Biochemist: The target is a nucleotidyltransferase domain-containing protein from Cyanophyceae.

Target sequence: MNSSQLKPILQKLKQSLFGLYQDKLEAIILYGSQARGDAKEFSDIDILVILKRQINPYQEIDKTSNIIYEICQEYDVLISRHFISAENFETTNTPFIHNVKKEGIYL

Starting minibinder sequence: SPEEEFLFKAFLVFIQLFIVAIRGDEELSEEAKELLKELANRKEYREFAEKAAARASRFDDPEAKRKAKELEELIQ

Co-folded model of the target and the binder:
């Protein structure tokens, strides 16, 4: 997906998630092939959602499901979302978090 | 159609369960694995579990790819 196709999707995603979470939302980071610029046709849009407090990821999946469904349907894309607390994002020392910090793009 | 909407929502839920299984903490990962296994054994959900596993194998990091393949084998 080129940047002109991606930008409106990310703007909608950002607006919707900040509307839902408000001050509980620390950041949204785009990662993976879309962030690196090597995405192929039909590549997923990968986002990391950082929330200010400890969370239950099943609850956050449930809260965001309608937003994600509507965007996926409107733009004919797939969005993969992962949730982490701000504390765990700062303290977790895995290859995944390292790559997100290295290559990720803040929305 | 209502049927297509339901099927697409189910597919999206399976993708998210794979993500929790791969990137969640140990307790959450084990819960997601058990749910994926139970749902994938149902005929009406089998195709979505397989499609979600194939999508999850596109993770970029080697650990996530390995875990995704292990989960794919788990639900076979």
């Amino acid at each position: 997906m080129n940047s002109s196709q991606l930008k409106p999707i990310l703007q909608k995603l950002k607006q919707s998630l900040f509307g839902l979470y408000q001050d509980k939302l620390e950041a949204i980071i785009l990662y993976g092939s879309q962030a690196r610029g090597d995405a192929k046709e039909f590549s997923d849009i990968d986002i990391l959602v950082i929330l200010k407090r400890q969370i239950n990821p099943y609850q956050e999946i449930d809260k965001t499901s309608n937003i994600i469904y509507e965007i996926c349907q409107e733009y004919d894309v797939l969005i993969s979302r992962h949730f982490i607390s701000a504390e765990n994002f700062e303290t977790t020392n895995t290859p995944f978090i390292h790559n997100v910090k290295k290559e990720g793009i803040y929305l | 159609s209502p049927e297509e909407e339901f099927l697409f929502k189910a597919f999206l839920v399976f993708i998210q369960l794979f993500i929790v299984a791969i990137r969640g903490d140990e307790e959450l990962s084990e819960e997601a694995k058990e749910l994926l296994k139970e749902l994938a054994n149902r005929k009406e959900y089998r195709e979505f579990a397989e499609k979600a596993a194939a999508r999850a194998s596109r993770f970029d990091d080697p650990e996530a790819k390995r875990k995704a393949k292990e989960l794919e084998e788990l639900i076979q």

Structural biologist: All the structures and binding effects we discuss are computed predictions, not measurements.

Biochemist: What does Gln16His do in the binder's first helix?

Structural biologist: Gln16 rests against target Ile61 and Arg81, hydrogen bonding to both the backbone and side chain of Arg81. The change is predicted to be strongly damaging. No reliable complex emerges, but histidine's shorter, stiffer side chain probably cannot reproduce those bonds. The starting design remains the parent sequence.

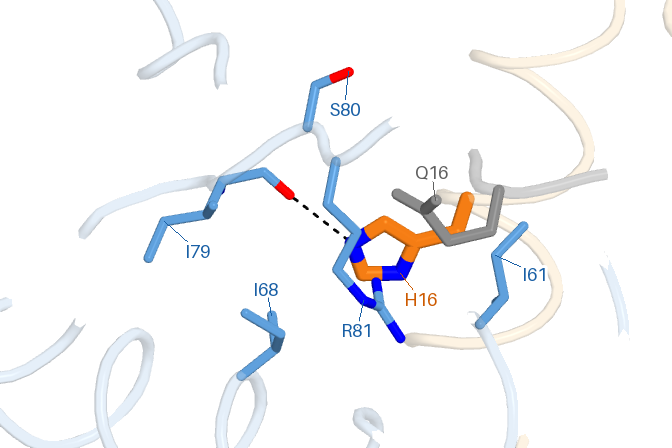
Gln16His near target Ile61 and Arg81, with the old side chain gray, the new one orange and target residues blue. Throughout, dashed lines are the polar contacts of just the one model drawn; the text goes by what most predictions agree on, which may be fewer bonds.

Biochemist: How about Phe8Tyr, Leu12Ile and Leu28Ile together?

Structural biologist: On the target, Phe8 touches Tyr69, Cys72, Gln73 and Leu78, Leu12 touches Tyr69, and Leu28 meets Pro57 and Tyr58. This combination is predicted to be damaging. The binder's placement is uncertain; the added hydroxyl or altered branching may fit poorly, but I cannot separate them.

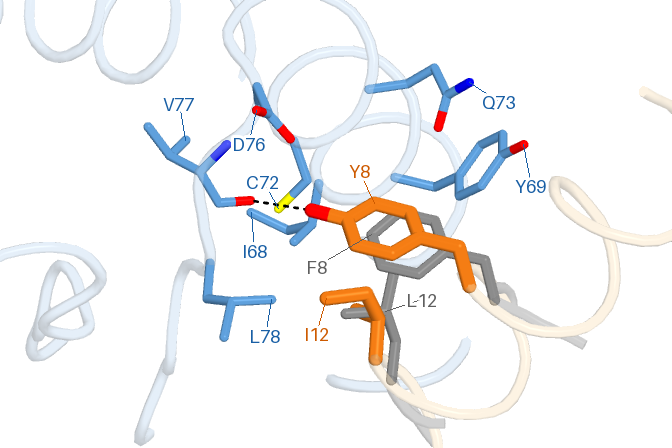
Phe8Tyr and Leu12Ile beside target Tyr69, Cys72 and Leu78.

Biochemist: And Gln16Ser with Ala32Gly and Arg55Gly?

Structural biologist: Gln16 bonds to target Arg81, and the Ala32 backbone to target Tyr58. Arg55, in the third helix, forms a salt bridge with target Asp44 and touches Leu78. The set is predicted to be severely damaging, with no dependable binding geometry. Shorter side chains could forfeit polar contacts, and glycines could loosen the helices.

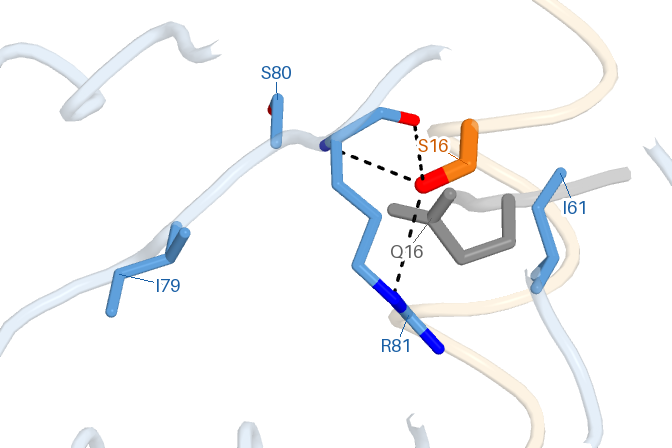
Gln16Ser with target Ile61, Ser80 and Arg81.

Biochemist: What happens with Asp60Phe?

Structural biologist: Asp60, in a binder loop, forms a salt bridge with target Arg36. Replacing it is predicted to be tolerated, with essentially no difference. Phenylalanine only grazes Arg36, while binder Leu12 picks up target Cys72. The bridge seems dispensable, though the parent sequence keeps Asp60.

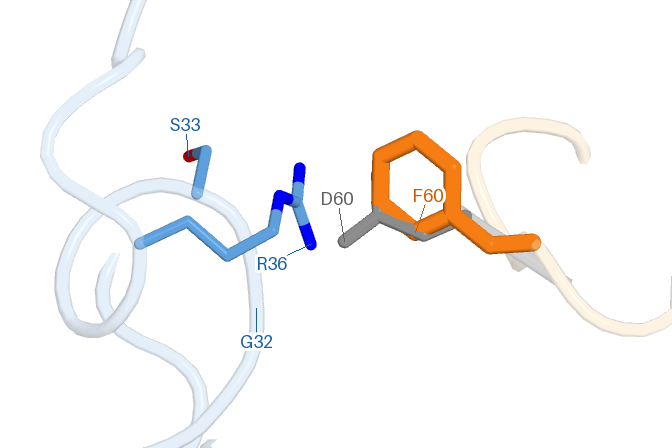
Asp60Phe near target Ser33 and Arg36.

Biochemist: Suppose a candidate combines Arg23Ile, Arg55Trp and Asp60Asn.

Structural biologist: Arg23 lies against target His82 and Phe96, while Arg55 and Asp60 pair with target Asp44 and Arg36. Together the changes are predicted to be highly damaging. There is no trustworthy complex to inspect, but since the Asp60 bridge appears expendable, I suspect the other two changes more.

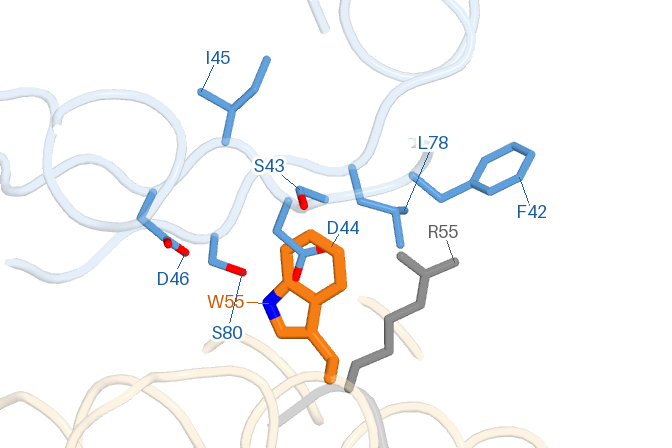
Arg55Trp, laid onto the parent sequence's pose, near target Asp44 and Leu78.

Biochemist: What about Leu28Glu in the second helix?

Structural biologist: Leu28 touches target Pro57 and Tyr58, and its backbone hydrogen bonds to Tyr58. Glutamate is predicted to be strongly advantageous, and this candidate becomes the parent sequence. Glu28 keeps the Pro57 contact and backbone bond but stops leaning on Tyr58. Binder Ile15, Val20 and Glu31 gain contacts with target Leu78, Pro57 and Tyr58, respectively, while binder Asp60 loses its packing against target Arg36. A charged side chain may suit this probably exposed spot and let the helices settle better.

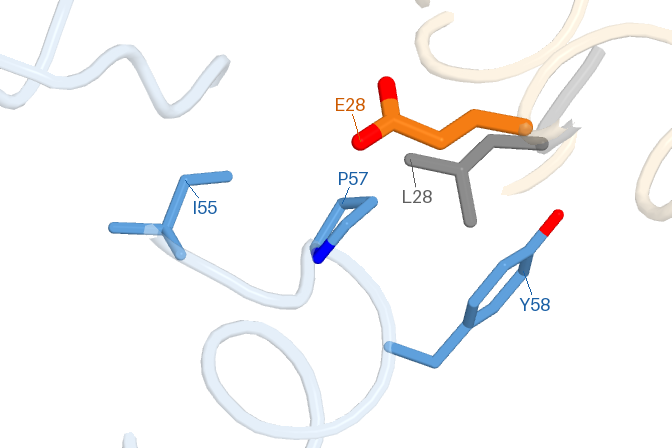
Leu28Glu beside target Pro57 and Tyr58.

Biochemist: From there, how does Glu5Phe fare?

Structural biologist: Glu5, early in the first helix, lies against target Tyr69. The change is predicted to be very damaging. Phe5 still touches Tyr69, and binder Ile15 loses target Leu78, which hardly explains so large an effect. Glutamate may help stabilize the helix's amino end.

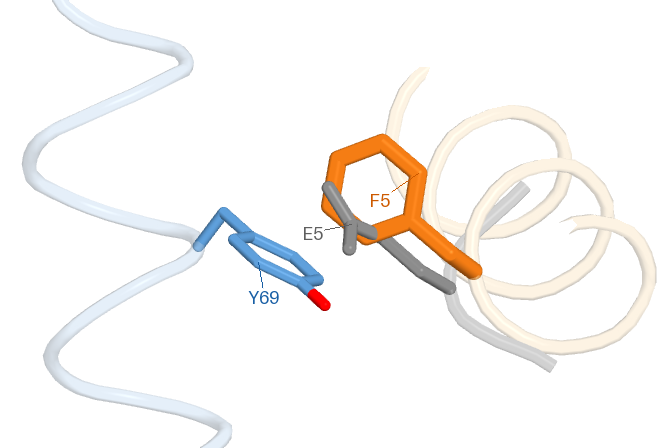
Glu5Phe next to target Tyr69.

Biochemist: What of Phe8Met, Gln16Glu and Arg23Met?

Structural biologist: Here Phe8 contacts target Tyr69, Cys72 and Leu78, Gln16 bonds to the target's Arg81 backbone, and Arg23 meets target His82 and Phe96. The trio is predicted to be strongly damaging. Glu16 adds a salt bridge to Arg81 and Met23 keeps both partners, but Met8 loses Cys72. Binder Ile15 and Arg58 also release target Leu78 and Ser80. Those losses, or the cost of burying a charge, may outweigh the new bridge.

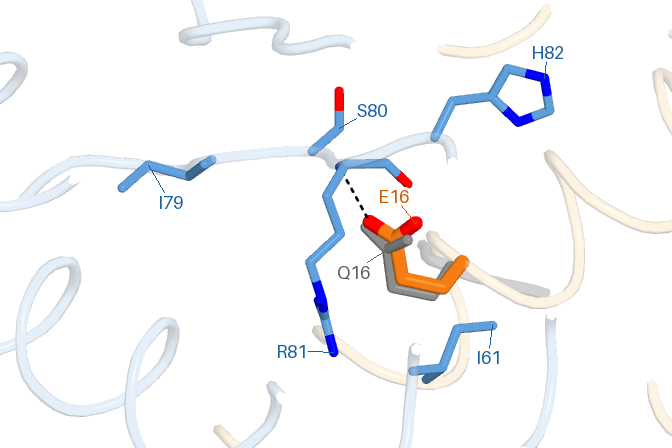
Gln16Glu among target Ile61, Ser80 and Arg81.

Biochemist: And Val13Leu, Arg23Phe and Ser29Ala?

Structural biologist: Val13 and Ser29 have no consistent target partner, while Arg23 rests on target His82 and Phe96. This candidate is predicted to be advantageous, and all three changes enter the parent sequence. Phe23 keeps both partners, Leu13 brushes target Ile61, and Ala29 makes no lasting contact. Binder Phe59 and Asp61 gain target Tyr31 and Phe96, while binder Leu17 loses target Tyr58. A ring plausibly suits the aromatic patch, and leucine and alanine favor helices, but no single change can take the credit.

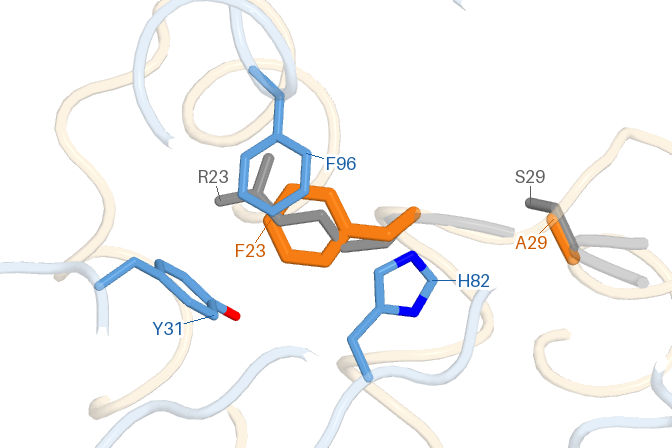
Arg23Phe and Ser29Ala, with target Tyr31, His82 and Phe96.

Biochemist: How do Glu5Ala, Gln16Met and Phe23Ile compare?

Structural biologist: Glu5 touches target Tyr69, Gln16 bonds to target Arg81, and Phe23 sits against target His82 and Phe96. Replacing them is predicted to be severely damaging, leaving the binding arrangement unresolved. Methionine cannot reproduce glutamine's hydrogen bonding, which may be part of the cause.

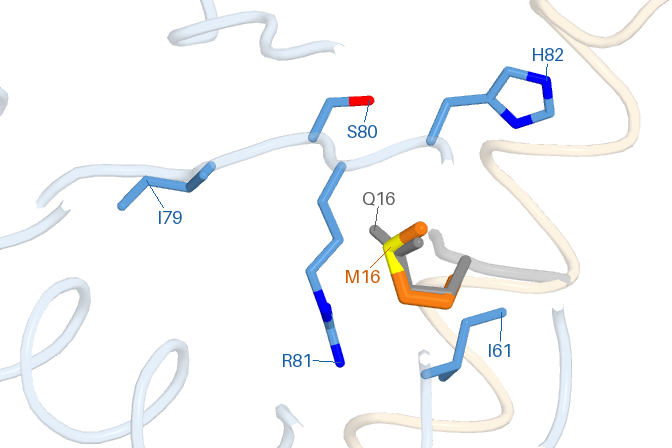
Gln16Met near target Ile61, Arg81 and His82.

Biochemist: What about Gln16Tyr alone?

Structural biologist: Gln16 fits against target Ile61 and reaches the strand backbone at Arg81. Tyrosine is predicted to be strongly damaging. No convincing complex results; as with histidine, a ring probably cannot put its polar group where the amide sits.

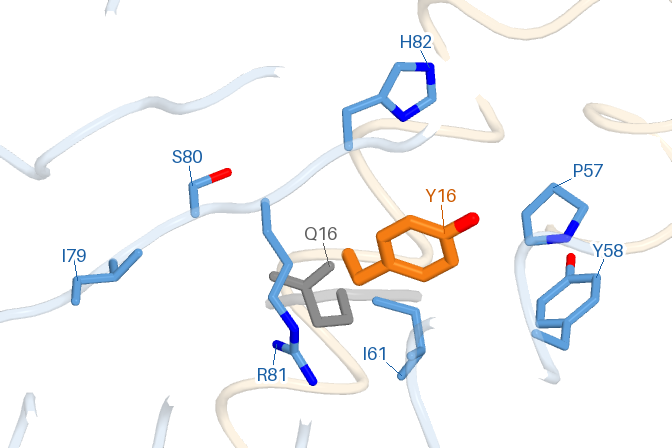
Gln16Tyr with target Tyr58, Ile61 and Arg81.

Biochemist: What does Leu12Asp do?

Structural biologist: Leu12, in the first helix, touches target Tyr69. Aspartate is predicted to be tolerated, roughly matching the parent sequence, which keeps leucine. Asp12 forms a salt bridge with target Arg81, and binder Lys9 hydrogen bonds to target Asn66, but binder Phe8 and Ile15 lose target Leu78. Polar gains appear to offset lost packing.

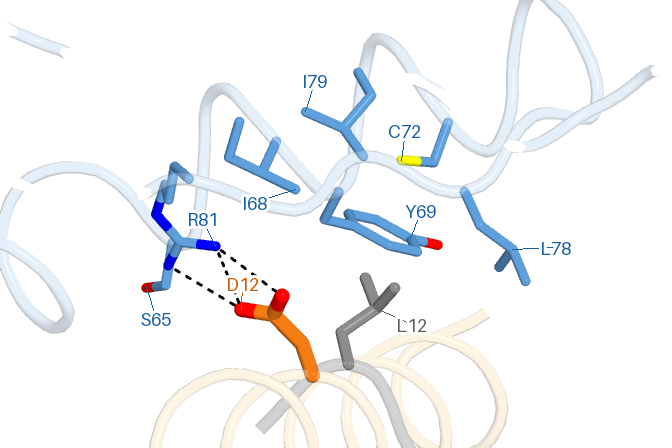
Leu12Asp near target Tyr69, Leu78 and Arg81.

Biochemist: And Lys9Met, Leu13Phe and Asp61Pro?

Structural biologist: Lys9 contacts target Tyr69, Leu13 skims target Ile61, and Asp61 touches target Phe96 and bonds to its backbone. The combination is predicted to be highly damaging. Met9 adds target Ser65, Phe13 remains marginal, and Pro61 touches Phe96 without the hydrogen bond. Despite some gains elsewhere, binder Ile15 loses target Leu78 and Ser80, and binder Val20 loses target Tyr58. The missing bond and shifted packing may both contribute.

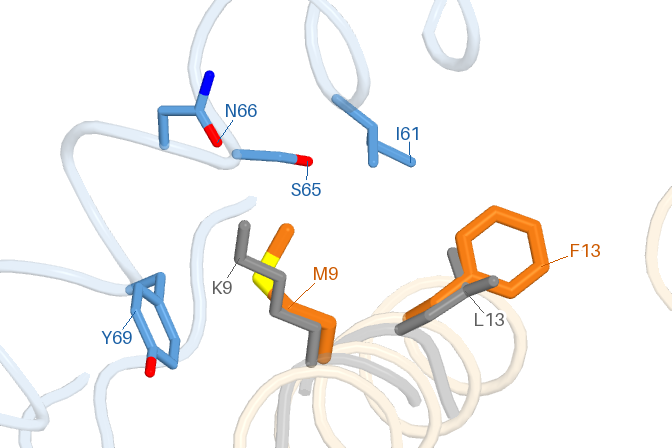
Lys9Met and Leu13Phe beside target Ile61, Ser65 and Tyr69.

Biochemist: Suppose the changes are Phe23Arg, Lys33Glu and Arg58Gln.

Structural biologist: Phe23 meets target His82 and Phe96, and Lys33 has no regular partner. Arg58, in the third helix, forms salt bridges with target Asp44 and Asp46 and hydrogen bonds to Ser80. This candidate is predicted to be very damaging. Arg23 retains both neighbors, but neither Glu33 nor Gln58 holds on to the target. Removing a positive charge from the acidic patch is a likely contributor, though its effect is not isolated.

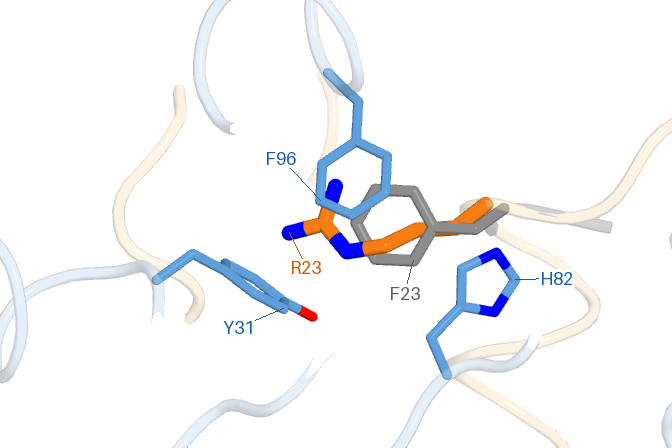
Phe23Arg with target Tyr31, His82 and Phe96.

Biochemist: How does Phe8His fare?

Structural biologist: Phe8 nestles among target Tyr69, Cys72, Gln73 and Leu78. Histidine there is predicted to be severely damaging. The binder cannot be placed reliably, but a smaller, more polar ring presumably suits this largely hydrophobic patch poorly.

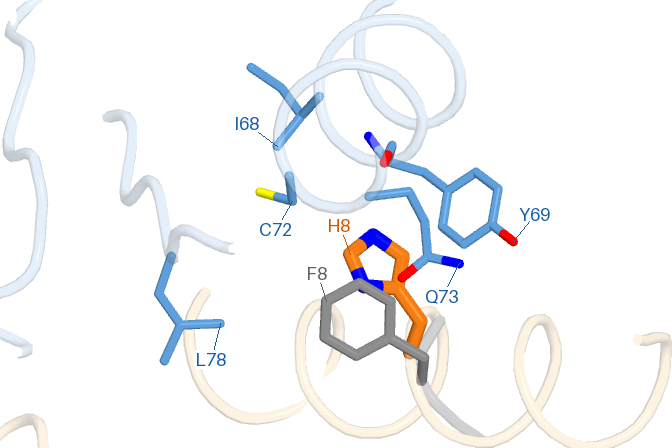
Phe8His, laid onto the parent sequence's pose, among target Tyr69, Cys72 and Leu78.

Biochemist: What about Leu13Ile, Phe23Gln and Arg58His?

Structural biologist: Leu13 just reaches target Ile61, Phe23 contacts target His82 and Phe96, and Arg58 pairs with target Asp44 and Asp46. These changes are predicted to be strongly damaging. Without a credible complex, I can only suggest that aromatic packing and charge pairing both suffer.

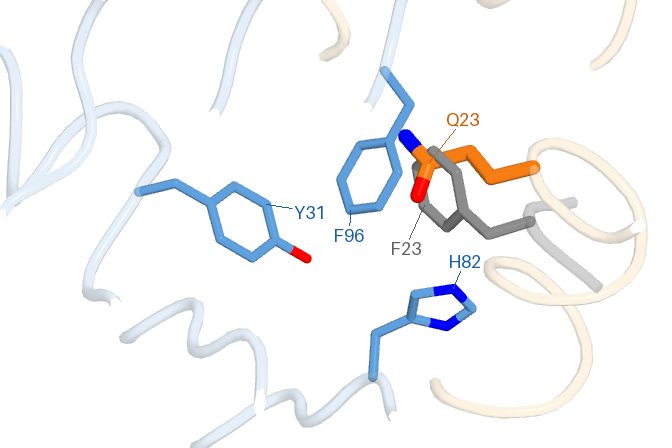
Phe23Gln near target His82 and Phe96.

Biochemist: And Glu5Leu, Ile19His and Phe23Met?

Structural biologist: All lie on the first helix: Glu5 against target Tyr69, Ile19 against target Ser80 and His82, and Phe23 against target His82 and Phe96. The set is predicted to be highly damaging, and its contacts are uncertain. Histidine might disrupt packing on the target strand, though losing Glu5 or Phe23 could matter too.

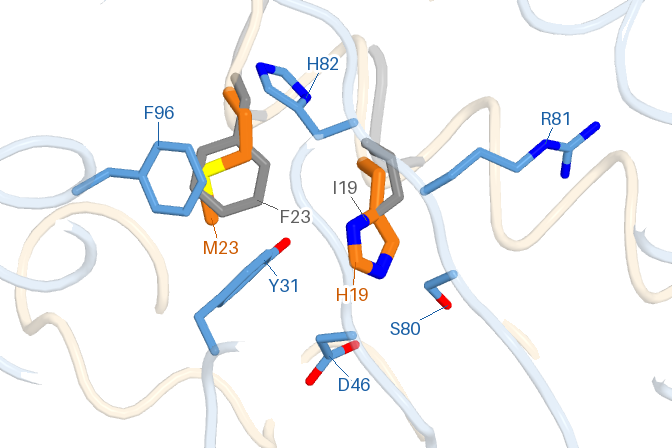
Ile19His and Phe23Met beside target Ser80, His82 and Phe96.

Biochemist: What happens with Glu28Arg, Ala32Gly and Arg55Lys?

Structural biologist: Glu28 touches target Pro57, and both its backbone and Ala32's bond to target Tyr58. Arg55 engages target Asp44, Leu78 and the Phe42 backbone. This candidate is predicted to be damaging. Both bonds to Tyr58 survive, and Arg28 adds packing against target Asn56 and Tyr58. Lys55 pairs with target Asp44 and Asp46 but drops Phe42 and Leu78, while binder Arg58 loses its bridge to Asp46. Lysine may compete with Arg58, and glycine may weaken the second helix.

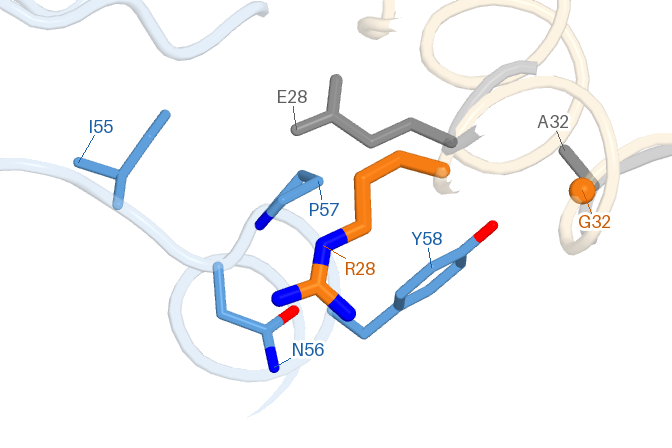
Glu28Arg and Ala32Gly near target Asn56, Pro57 and Tyr58.

Biochemist: Which candidate is best overall?

Structural biologist: The one carrying Val13Leu, Arg23Phe, Leu28Glu and Ser29Ala. Relative to the start, that combination is predicted to be strongly advantageous, with a confidently modelled interface.

Its sequence is: SPEEEFLFKAFLLFIQLFIVAIFGDEEEAEEAKELLKELANRKEYREFAEKAAARASRFDDPEAKRKAKELEELIQ

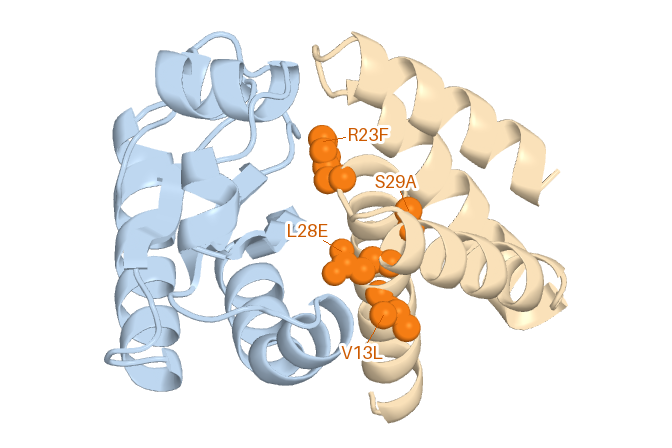
The whole final complex, with the target pale blue, the binder pale orange and side chains that differ from the start as orange spheres.

Biochemist: So what does this target want from a binder?

Structural biologist: The predictions favor a largely hydrophobic first-helix face with one well-placed amide, Gln16, bonding to the target's Arg81 backbone. Around it, Phe8 covers the target's Tyr69 and Leu78 patch, Ile15 and Ile19 lie along the target strand, and Phe23 meets target His82 and Phe96. On the second helix they favor glutamate at 28, with backbone bonds from 28 and 32 to target Tyr58. On the third, they favor Arg55 and Arg58 facing the target's acidic patch at Asp44 and Asp46, although the evidence for 19, 23, 55 and 58 comes from combined changes.

Binder positions 12 and 60 each accept a very different side chain. The predictions argue against rings at 16, histidine at 8 and phenylalanine at 5, and against assuming that an extra salt bridge will repay lost packing.